# Substitutions in an antibody Fv against a GIY-YIG nuclease family protein

The target was a bacterial GIY-YIG nuclease family protein, or possibly one domain of it.

Target sequence: MVVNFGGYRFSEPVKLVKWKPPPSSGVYALLVADSLGASYQVIYFGEAENLAGLSVDEHHPAYPCWLLLAGCKDNLYISAYLTYNWTRARRKALAKKLAARYRPFCNYETR

Starting Fv, numbered sequentially along each chain: VH: QVQLVQSGAEVKKPGASVKVSCKASGYTLTDGNIHWVRQAPGQGLEWMGYILPEIGYTKYNEKFRGKATMTSDTSASTAYMELSSLRSDDTAVYYCARLYSLDRGFDYWGQGTTVTVSS VL: DIVMTQSPSTLSASVGDRVTITCKASQDIRYYVAWYQQKPGKAPKLLISDASKLASGVPSRFSGSGSGTEFTLTISSLQPDDFATYFCQQVNSNSATFGQGTKLEIK

Backbone model:
């Protein structure tokens, strides 16, 4: 099932360790599932010009914050909204808008 | 069922070191984080830093950088905090605690380890 | 570094009183604030997380509010068991700084 953030249809959340990113620009959301796996809490919004080139491991500056909330990498999920033909400015504006609306823990603490 | 059990009280002389242990049970150590907090006699709580055992990542309060070293042993389900070059003002109770992840609070605390540094 | 400033440092009150303890952050920390109760010789006990979420097993007379830079802990009707020291705390990925504490004493 897709997830909706701010009126935008993001892809069905998948475990980060199993994620196969498309070679597309996008806005992505890092998520943690509740203990029953019935719902997700968004912990970070980011953007990338090429999701396939995005580091979603210890090389990402926010990764320690993601682990702090997830406990381990196997509890991390990711969802993305593809932004084909968007400018970088428009893509960054969406990520900032979603971060302001949902106030994810790890966006507050990143640079 | 989550429990953090700390090692016993220590009496040390200035210049020595001490290693406090924090044994976790009721969860897998790599599925969490361990924060260290100190409380000098009659004083408030002072955050020292944390470790993420899965990747060995540490974050220190700058005040304790070089003084404290935080490590973990996942096979022993235990986190450690070592204090070096002890001084009398290192006399305190040292707690380990786990951040209660989605609620952003320390709900699980060790019982505390008293370290006394005296000549 | 984020500084958490509590007021008052000491509060005298009677059983049945409504008491309010405040905590001011040196910068906007959204709602990432926790409150703790500590009795002598014991580890702190979590009361409130995320500014207003009551922790499991904590009596409903405790409540928290605030966002941004100012936060409050309220005890609606003080009980004998509530005489203790209270700490606020900010939590982020780089630190978990405590306020200096508020000692709540019997009047």
């Amino acid at each position: 099932m897709v997830v909706n953030f701010g009126g935008y249809r993001f892809s069905e959340p998948v475990k980060l360790v199993k994620w196969k990113p498309p070679p597309s620009s996008g806005v992505y959301a890092l998520l943690v599932a509740d203990s029953l796996g019935a719902s997700y809490q968004v912990i970070y919004f980011g953007e990338a010009e090429n999701l396939a080139g995005l580091s979603v491991d210890e090389h990402h500056p926010a990764y320690p914050c993601w682990l702090l909330l997830a406990g381990c990498k196997d509890n991390l999920y990711i969802s993305a909204y593809l932004t084909y033909n968007w400018t970088r400015a428009r893509r960054k504006a969406l990520a900032k808008k979603l971060a302001a609306r949902y106030r994810p823990f790890c966006n507050y603490e990143t640079r | 069922q989550v429990q953090l059990v700390q090692s016993g009280a220590e009496v040390k002389k200035p210049g020595a070191s001490v290693k406090v242990s924090c044994k976790a049970s009721g969860y897998t150590l790599t599925d969490g984080n361990i924060h260290w907090v100190r409380q000098a006699p009659g004083q408030g709580l002072e955050w020292m830093g944390y470790i993420l055992p899965e990747i060995g990542y540490t974050k220190y309060n700058e005040k304790f950088r070089g003084k404290a070293t935080m490590t973990s042993d996942t096979s022993a389900s235990t986190a450690y905090m070592e204090l070096s070059s002890l001084r009398s003002d290192d006399t305190a109770v040292y707690y380990c605690a786990r951040l209660y992840s989605l609620d952003r609070g320390f709900d699980y605390w060790g019982q505390g380890t008293t370290v006394t540094v005296s000549s | 570094d984020i500084v958490m400033t509590q007021s008052p440092s000491t509060l005298s009150a009677s059983v049945g009183d409504r008491v309010t303890i405040t905590c001011k952050a040196s910068q906007d920390i959204r709602y990432y604030v926790a409150w703790y109760q500590q009795k002598p010789g014991k580890a702190p006990k979590l009361l409130i997380s995320d500014a207003s979420k009551l922790a499991s097993g904590v009596p409903s007379r405790f409540s928290g509010s605030g966002s941004g830079t100012e936060f409050t802990l309220t005890i609606s009707s003080l009980q004998p068991d509530d005489f203790a020291t209270y700490f606020c705390q900010q939590v982020n990925s780089n630190s978990a700084t405590f306020g200096q504490g508020t000692k709540l004493e019997i009047k």

All structures and effects on binding described here were predicted by computation, and none was measured in the laboratory.

## Round 1

Heavy-chain D103S with light-chain V33A and S93P left computed binding about level. In CDR-L3, serine 93 had rested against target C65, whereas proline also reached target L68, F105 and E109. The other substituted positions made no steady contact before or after. Losses elsewhere, including the hydrogen bond from heavy-chain N33 to the target L68 backbone, may have offset the broader packing. The starting design remained the reference, on which further substitutions were made.

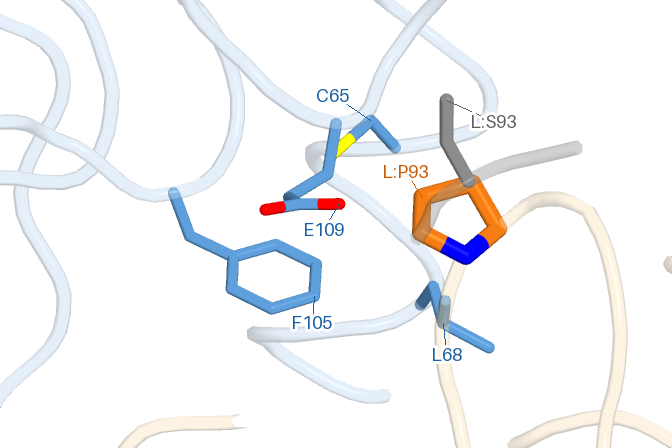
Light-chain S93P is shown with the old side chain in gray, the new in orange, and target C65, L68, F105 and E109 in blue. Dashes in these pictures mark polar contacts in a single prediction; the text follows the consensus of the predictions, so the two can differ.

## Round 2

Together, heavy-chain N33A, E54A and R104S were expected to hurt binding. The original residues had formed hydrogen bonds to the target's L68 backbone, K73 backbone and Q41, respectively, and the arginine also lay against target L69 and F105. Shorter side chains plausibly gave up these interactions, but the variant could not be placed reliably and was set aside.

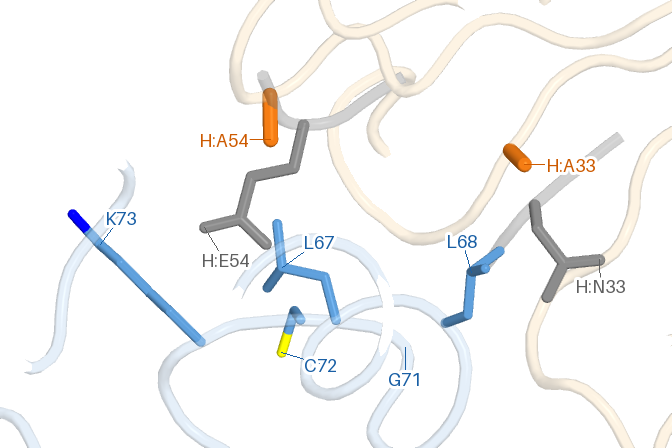
Heavy-chain E54A and N33A appear with target L67, L68, G71, C72 and K73.

## Round 3

With light-chain D28G and R30K, both in CDR-L1, computed binding went down sharply. The backbone of D28 had hydrogen-bonded to target Y108, while R30 lay against Y108 and, despite their shared charge, target R103. Glycine may have loosened the loop, and lysine lacks arginine's flat guanidinium group, but the modelled complex was too uncertain to confirm either explanation.

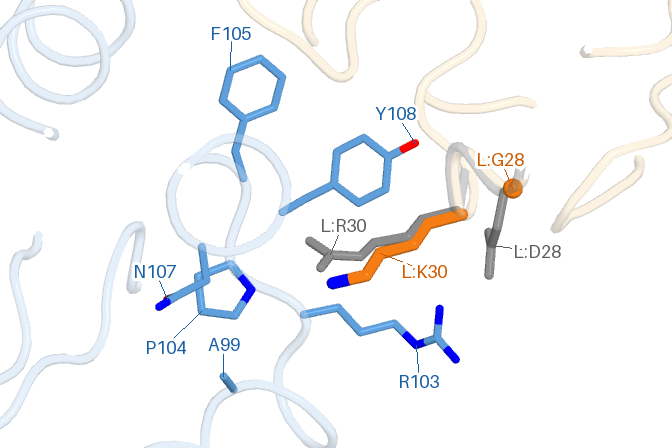
Light-chain R30K and D28G are overlaid on the reference pose near target R103, F105 and Y108.

## Round 4

Pairing heavy-chain L29F with light-chain S93P made computed binding go up, and this variant became the reference. Proline kept the serine's contact with target C65 and added F105 and Y108, while neighbouring light-chain N92 also settled against Y108. A compact nonpolar ring plausibly suited this aromatic patch and may have stiffened CDR-L3.

Heavy-chain position 29, in CDR-H1, had no steady target contact as either residue, so any contribution was probably indirect. Since S93P had brought no net gain with different partners in round 1, it could not be given sole credit.

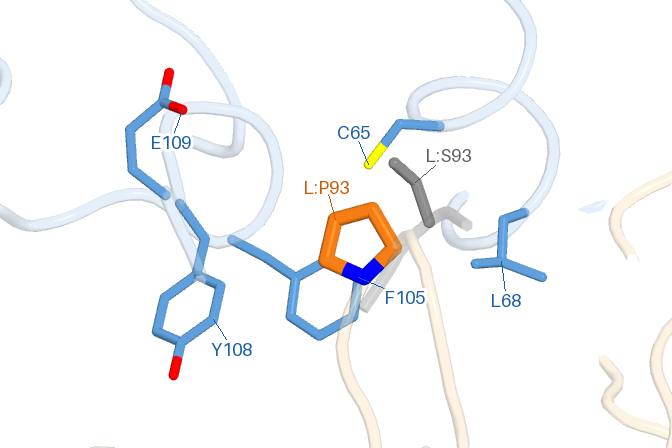
Light-chain S93P is drawn among target C65, L68, F105, Y108 and E109.

## Round 5

Heavy-chain L52V, L102W and R104V were expected to hurt binding severely. In CDR-H2, L52 had covered target P64 and L68. In CDR-H3, L102 had fitted against target V32, Q41 and L69, and R104 had hydrogen-bonded to Q41 while touching F105. No dependable arrangement emerged for the variant. The valines may have been too short, or the tryptophan too bulky, to preserve this fit.

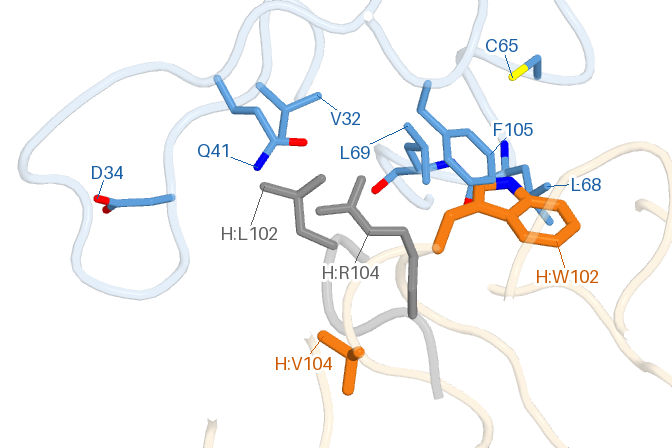
Heavy-chain L102W and R104V are overlaid on the reference pose beside target V32, Q41, L69 and F105.

## Round 6

Computed binding fell steeply with heavy-chain G32R, E54Y and Y57L. The glycine had just brushed target G71, the glutamate had leaned on target L67, and the tyrosine had covered target P64. Arginine might have crowded a close approach between the chains, and leucine removed an aromatic face suited to packing against proline. Without a trustworthy pose, the cause remained unresolved.

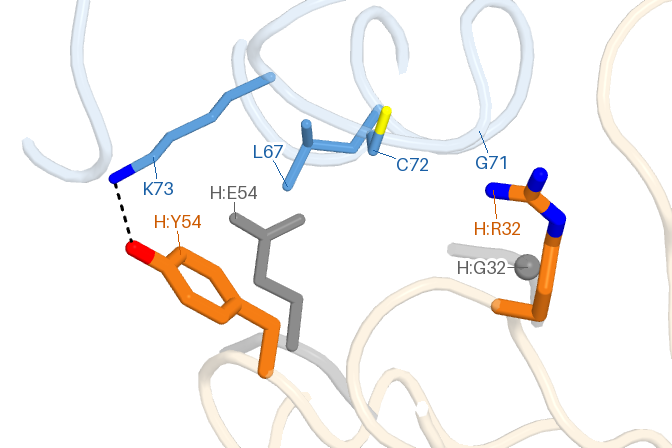
Heavy-chain E54Y and G32R appear with target L67, G71, C72 and K73.

## Round 7

The combination of heavy-chain I55F, L102T and R104Y sent computed binding far down. I55, in CDR-H2, had packed against target Y63 and L67, while the CDR-H3 pair had engaged the surface around target Q41. The new contacts could not be assigned with confidence. As in round 5, the loss suggested that L102, R104 or both were hard to replace, although neither was changed alone.

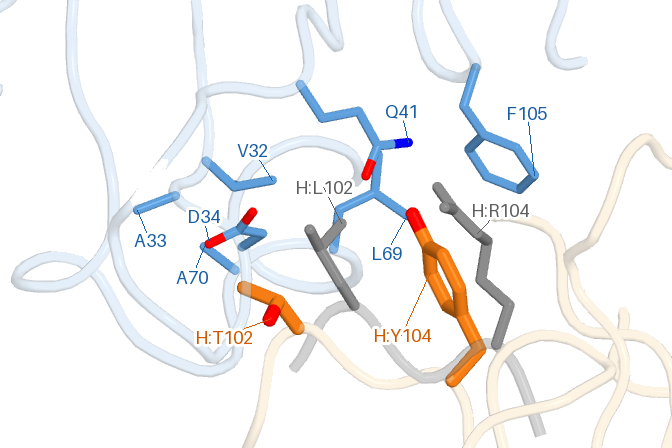
Heavy-chain L102T and R104Y are shown with target V32, Q41, L69 and F105.

## Round 8

Heavy-chain Y50L with light-chain P93W was expected to hurt binding greatly. The tyrosine had contacted target L68, and the proline had nestled among target C65, F105 and Y108. Tryptophan may have been too large for that space, and leucine may have covered L68 less well. Both readings were tentative because the Fv's placement was uncertain.

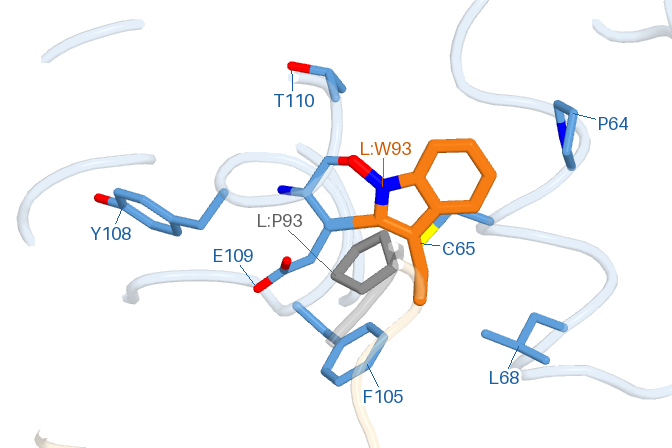
Light-chain P93W is drawn with target P64, C65, L68, F105 and Y108.

## Round 9

After heavy-chain N33T and E54D, computed binding went down. Threonine, like the asparagine before it, only grazed target L68. Position 54 left target L67, and in a shifted pose the aspartate formed a hydrogen bond to target Y63 and a salt bridge with K73, but also approached the negatively charged target E58.

Heavy-chain D31 gained polar contacts with K73 as well, while heavy-chain L52, I55 and L102 lost their packing against target L68, L67 and V32, respectively. The new polar interactions apparently did not repay the lost hydrophobic contact and possible repulsion. The round 4 reference was retained.

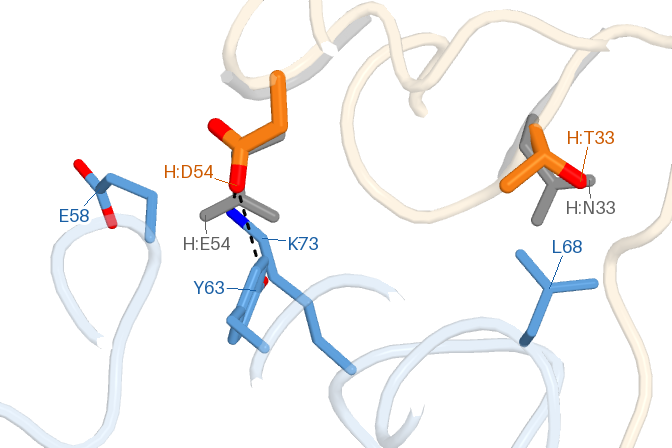
Heavy-chain E54D and N33T appear with target E58, Y63, L68 and K73, with the earlier binder overlaid on the new pose.

## Round 10

With heavy-chain N33S, E54D and Y100F, computed binding went up markedly, and all three were carried into the new reference. Their own contacts explained little. Serine 33 remained at the fringe of target L68, the shortened side chain at 54 now only skimmed target L67, and position 100 had no steady contact in either form.

The gains lay elsewhere: heavy-chain G32 formed a backbone-to-backbone hydrogen bond with target G71, and light-chain N92 hydrogen-bonded to target Y108. Because round 9 had also contained E54D, the difference between the two variants lay in serine rather than threonine at 33, phenylalanine at 100, or both. A small, unbranched residue at 33 may have let CDR-H1 settle against the target.

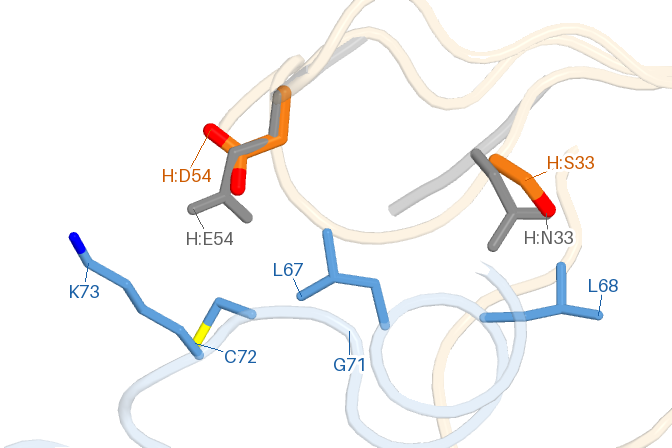
Heavy-chain E54D and N33S are shown beside target L67, L68, G71, C72 and K73.

## Round 11

Light-chain Y31L and N94S were expected to hurt binding. Position 31 lost its glancing contact with target Q41, and position 94 exchanged faint contacts with target Y108 and T110 for one with E109. Although heavy-chain I55 gained contact with target E58, light-chain V91 left target F105 and light-chain N92 lost its hydrogen bond to Y108. These peripheral residues may therefore have helped to position CDR-L3.

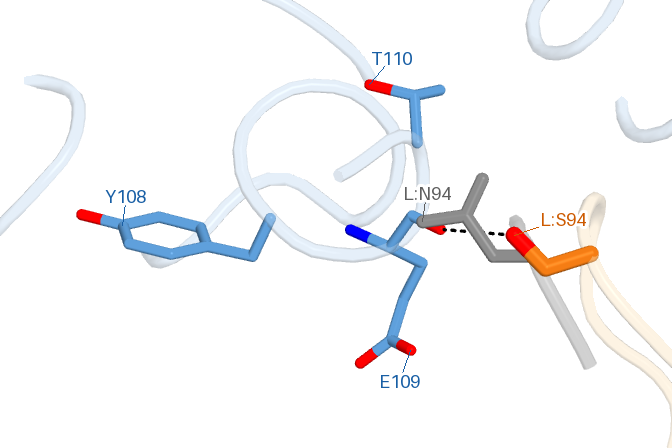
Light-chain N94S appears with target Y108, E109 and T110.

## Round 12

Heavy-chain D31S combined with light-chain R30D lowered computed binding. The light-chain arginine had lain against target R103 and hydrogen-bonded to the backbones of target Y102 and R103. Aspartate replaced these interactions with a salt bridge to R103. Meanwhile, heavy-chain position 31 went from packing against target C72 to merely brushing G71 and C72. Matching the charges seemingly did not compensate for the combined losses.

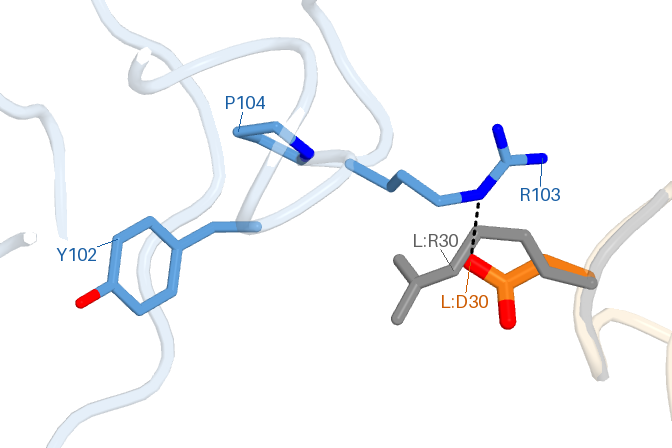
Light-chain R30D is drawn beside target Y102, R103 and P104.

## Round 13

Computed binding declined with heavy-chain G32A and S101G plus light-chain Y32V. The alanine stayed near target G71 but lacked the glycine's backbone hydrogen bond. Heavy-chain position 101 remained marginal to target L69, and the light-chain valine still met target F105, though without an aromatic ring. Either the missing bond or the smaller packing surface could have contributed.

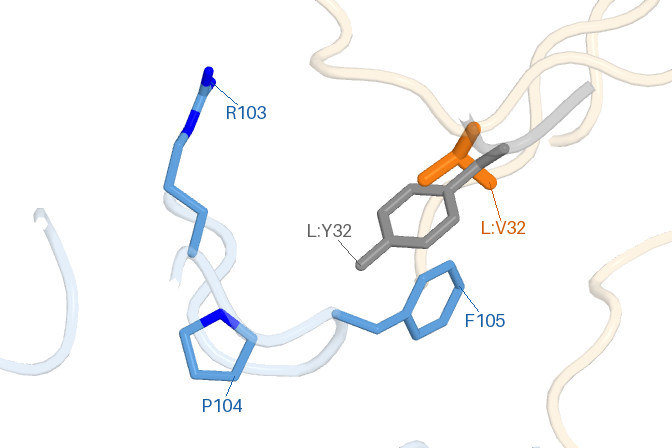
Light-chain Y32V is shown with target R103, P104 and F105.

## Round 14

Heavy-chain D31K and light-chain P93Y were expected to hurt binding badly. Lysine gave up the aspartate's packing against target C72 and only grazed A70 and G71. Tyrosine retained target C65 and Y108 but lost F105, and light-chain N92 disengaged from Y108. New contacts from heavy-chain D54 to target C72 and K73 did not make up the difference. As in round 8, a large ring at 93 may have disturbed CDR-L3.

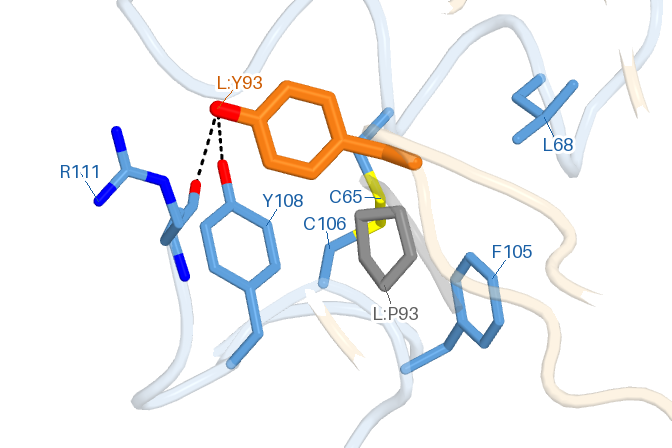
Light-chain P93Y appears among target C65, L68, F105 and Y108.

## Round 15

Heavy-chain S33A with light-chain V33L and V91L left computed binding essentially unchanged, and the reference was kept. Alanine skimmed target L68 as serine had, light-chain position 33 still made no steady contact, and leucine 91 preserved the packing against target F105. The serine hydroxyl thus appeared dispensable, and position 91 seemed to accept a slightly larger aliphatic group.

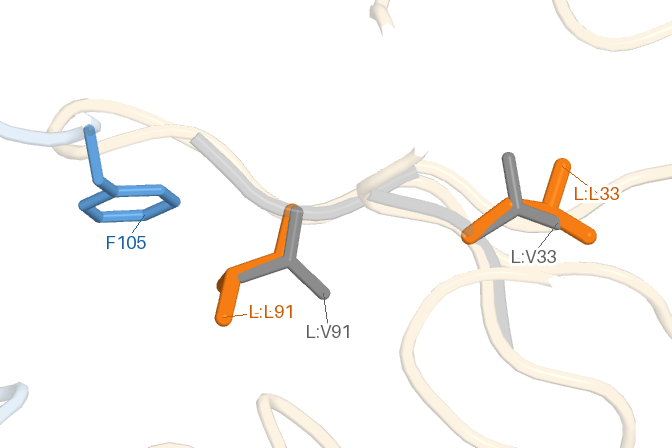
Light-chain V91L and V33L are drawn with target F105.

## Round 16

On introducing heavy-chain G32H and light-chain P93V, computed binding dropped sharply. The pose shifted, and histidine did not keep the backbone hydrogen bond to target G71. Valine touched target P64 and C65 but abandoned F105 and Y108, which also lost their contacts with light-chain V91 and N92. Despite added heavy-chain packing against target L69 and C72, the result suggested that the loop shapes allowed by glycine, proline or both mattered.

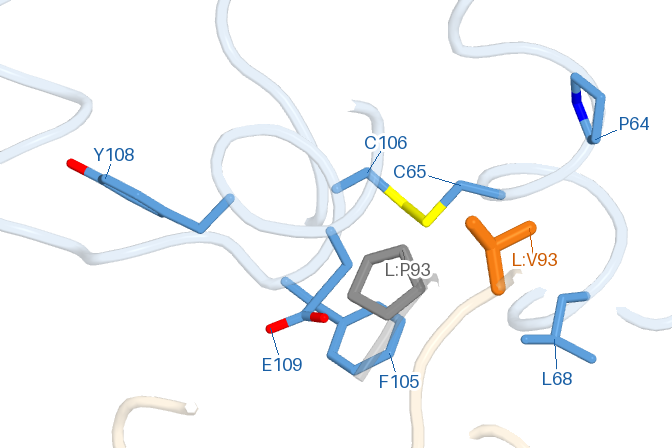
Light-chain P93V is shown with target P64, C65, F105 and Y108.

## What the predictions favored

The best design was the round 10 reference, with computed binding far above that of the starting Fv. It carried heavy-chain L29F, N33S, E54D and Y100F, together with light-chain S93P.

Final sequence: VH: QVQLVQSGAEVKKPGASVKVSCKASGYTFTDGSIHWVRQAPGQGLEWMGYILPDIGYTKYNEKFRGKATMTSDTSASTAYMELSSLRSDDTAVYYCARLFSLDRGFDYWGQGTTVTVSS VL: DIVMTQSPSTLSASVGDRVTITCKASQDIRYYVAWYQQKPGKAPKLLISDASKLASGVPSRFSGSGSGTEFTLTISSLQPDDFATYFCQQVNPNSATFGQGTKLEIK

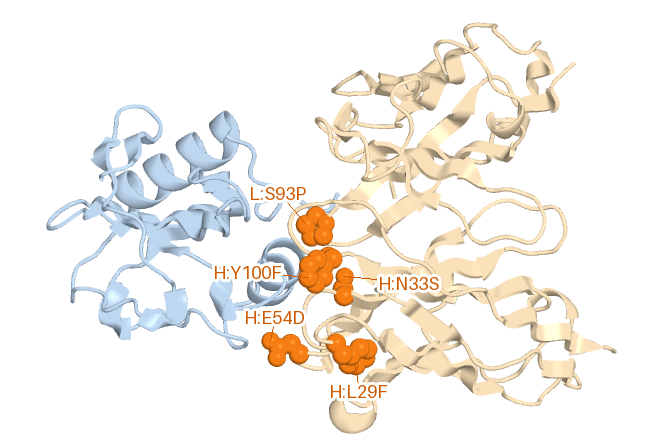
The final complex is shown with the target in pale blue, the binder in pale orange, and side chains that differ from the start as orange spheres.

The predictions favored hydrophobic and aromatic cover for the target's helical Y63, P64, L67 and L68, supplied by heavy-chain Y50, L52, I55, Y57 and L99. Heavy-chain L102 fitted against target V32 and L69, and R104 combined long reach with a hydrogen bond to target Q41. At the target's G71–C72 loop, the preferred heavy-chain arrangement was aspartate at 31, glycine at 32 and a small serine or alanine at 33.

Around target F105 and Y108, the favored light chain offered an aromatic Y32, valine or leucine at 91, a hydrogen-bonding N92 and a compact P93. Light-chain R30 bonded to the target backbone at Y102 and R103, while light-chain D28 paired with the charge of R103.

Because substitutions always came in groups, individual preferences remained inferences. Within that limit, the predictions argued against enlarging heavy-chain G32, replacing heavy-chain L102 and R104, exchanging light-chain P93 for a branched or aromatic residue, and gaining salt bridges at the cost of existing packing and backbone hydrogen bonds.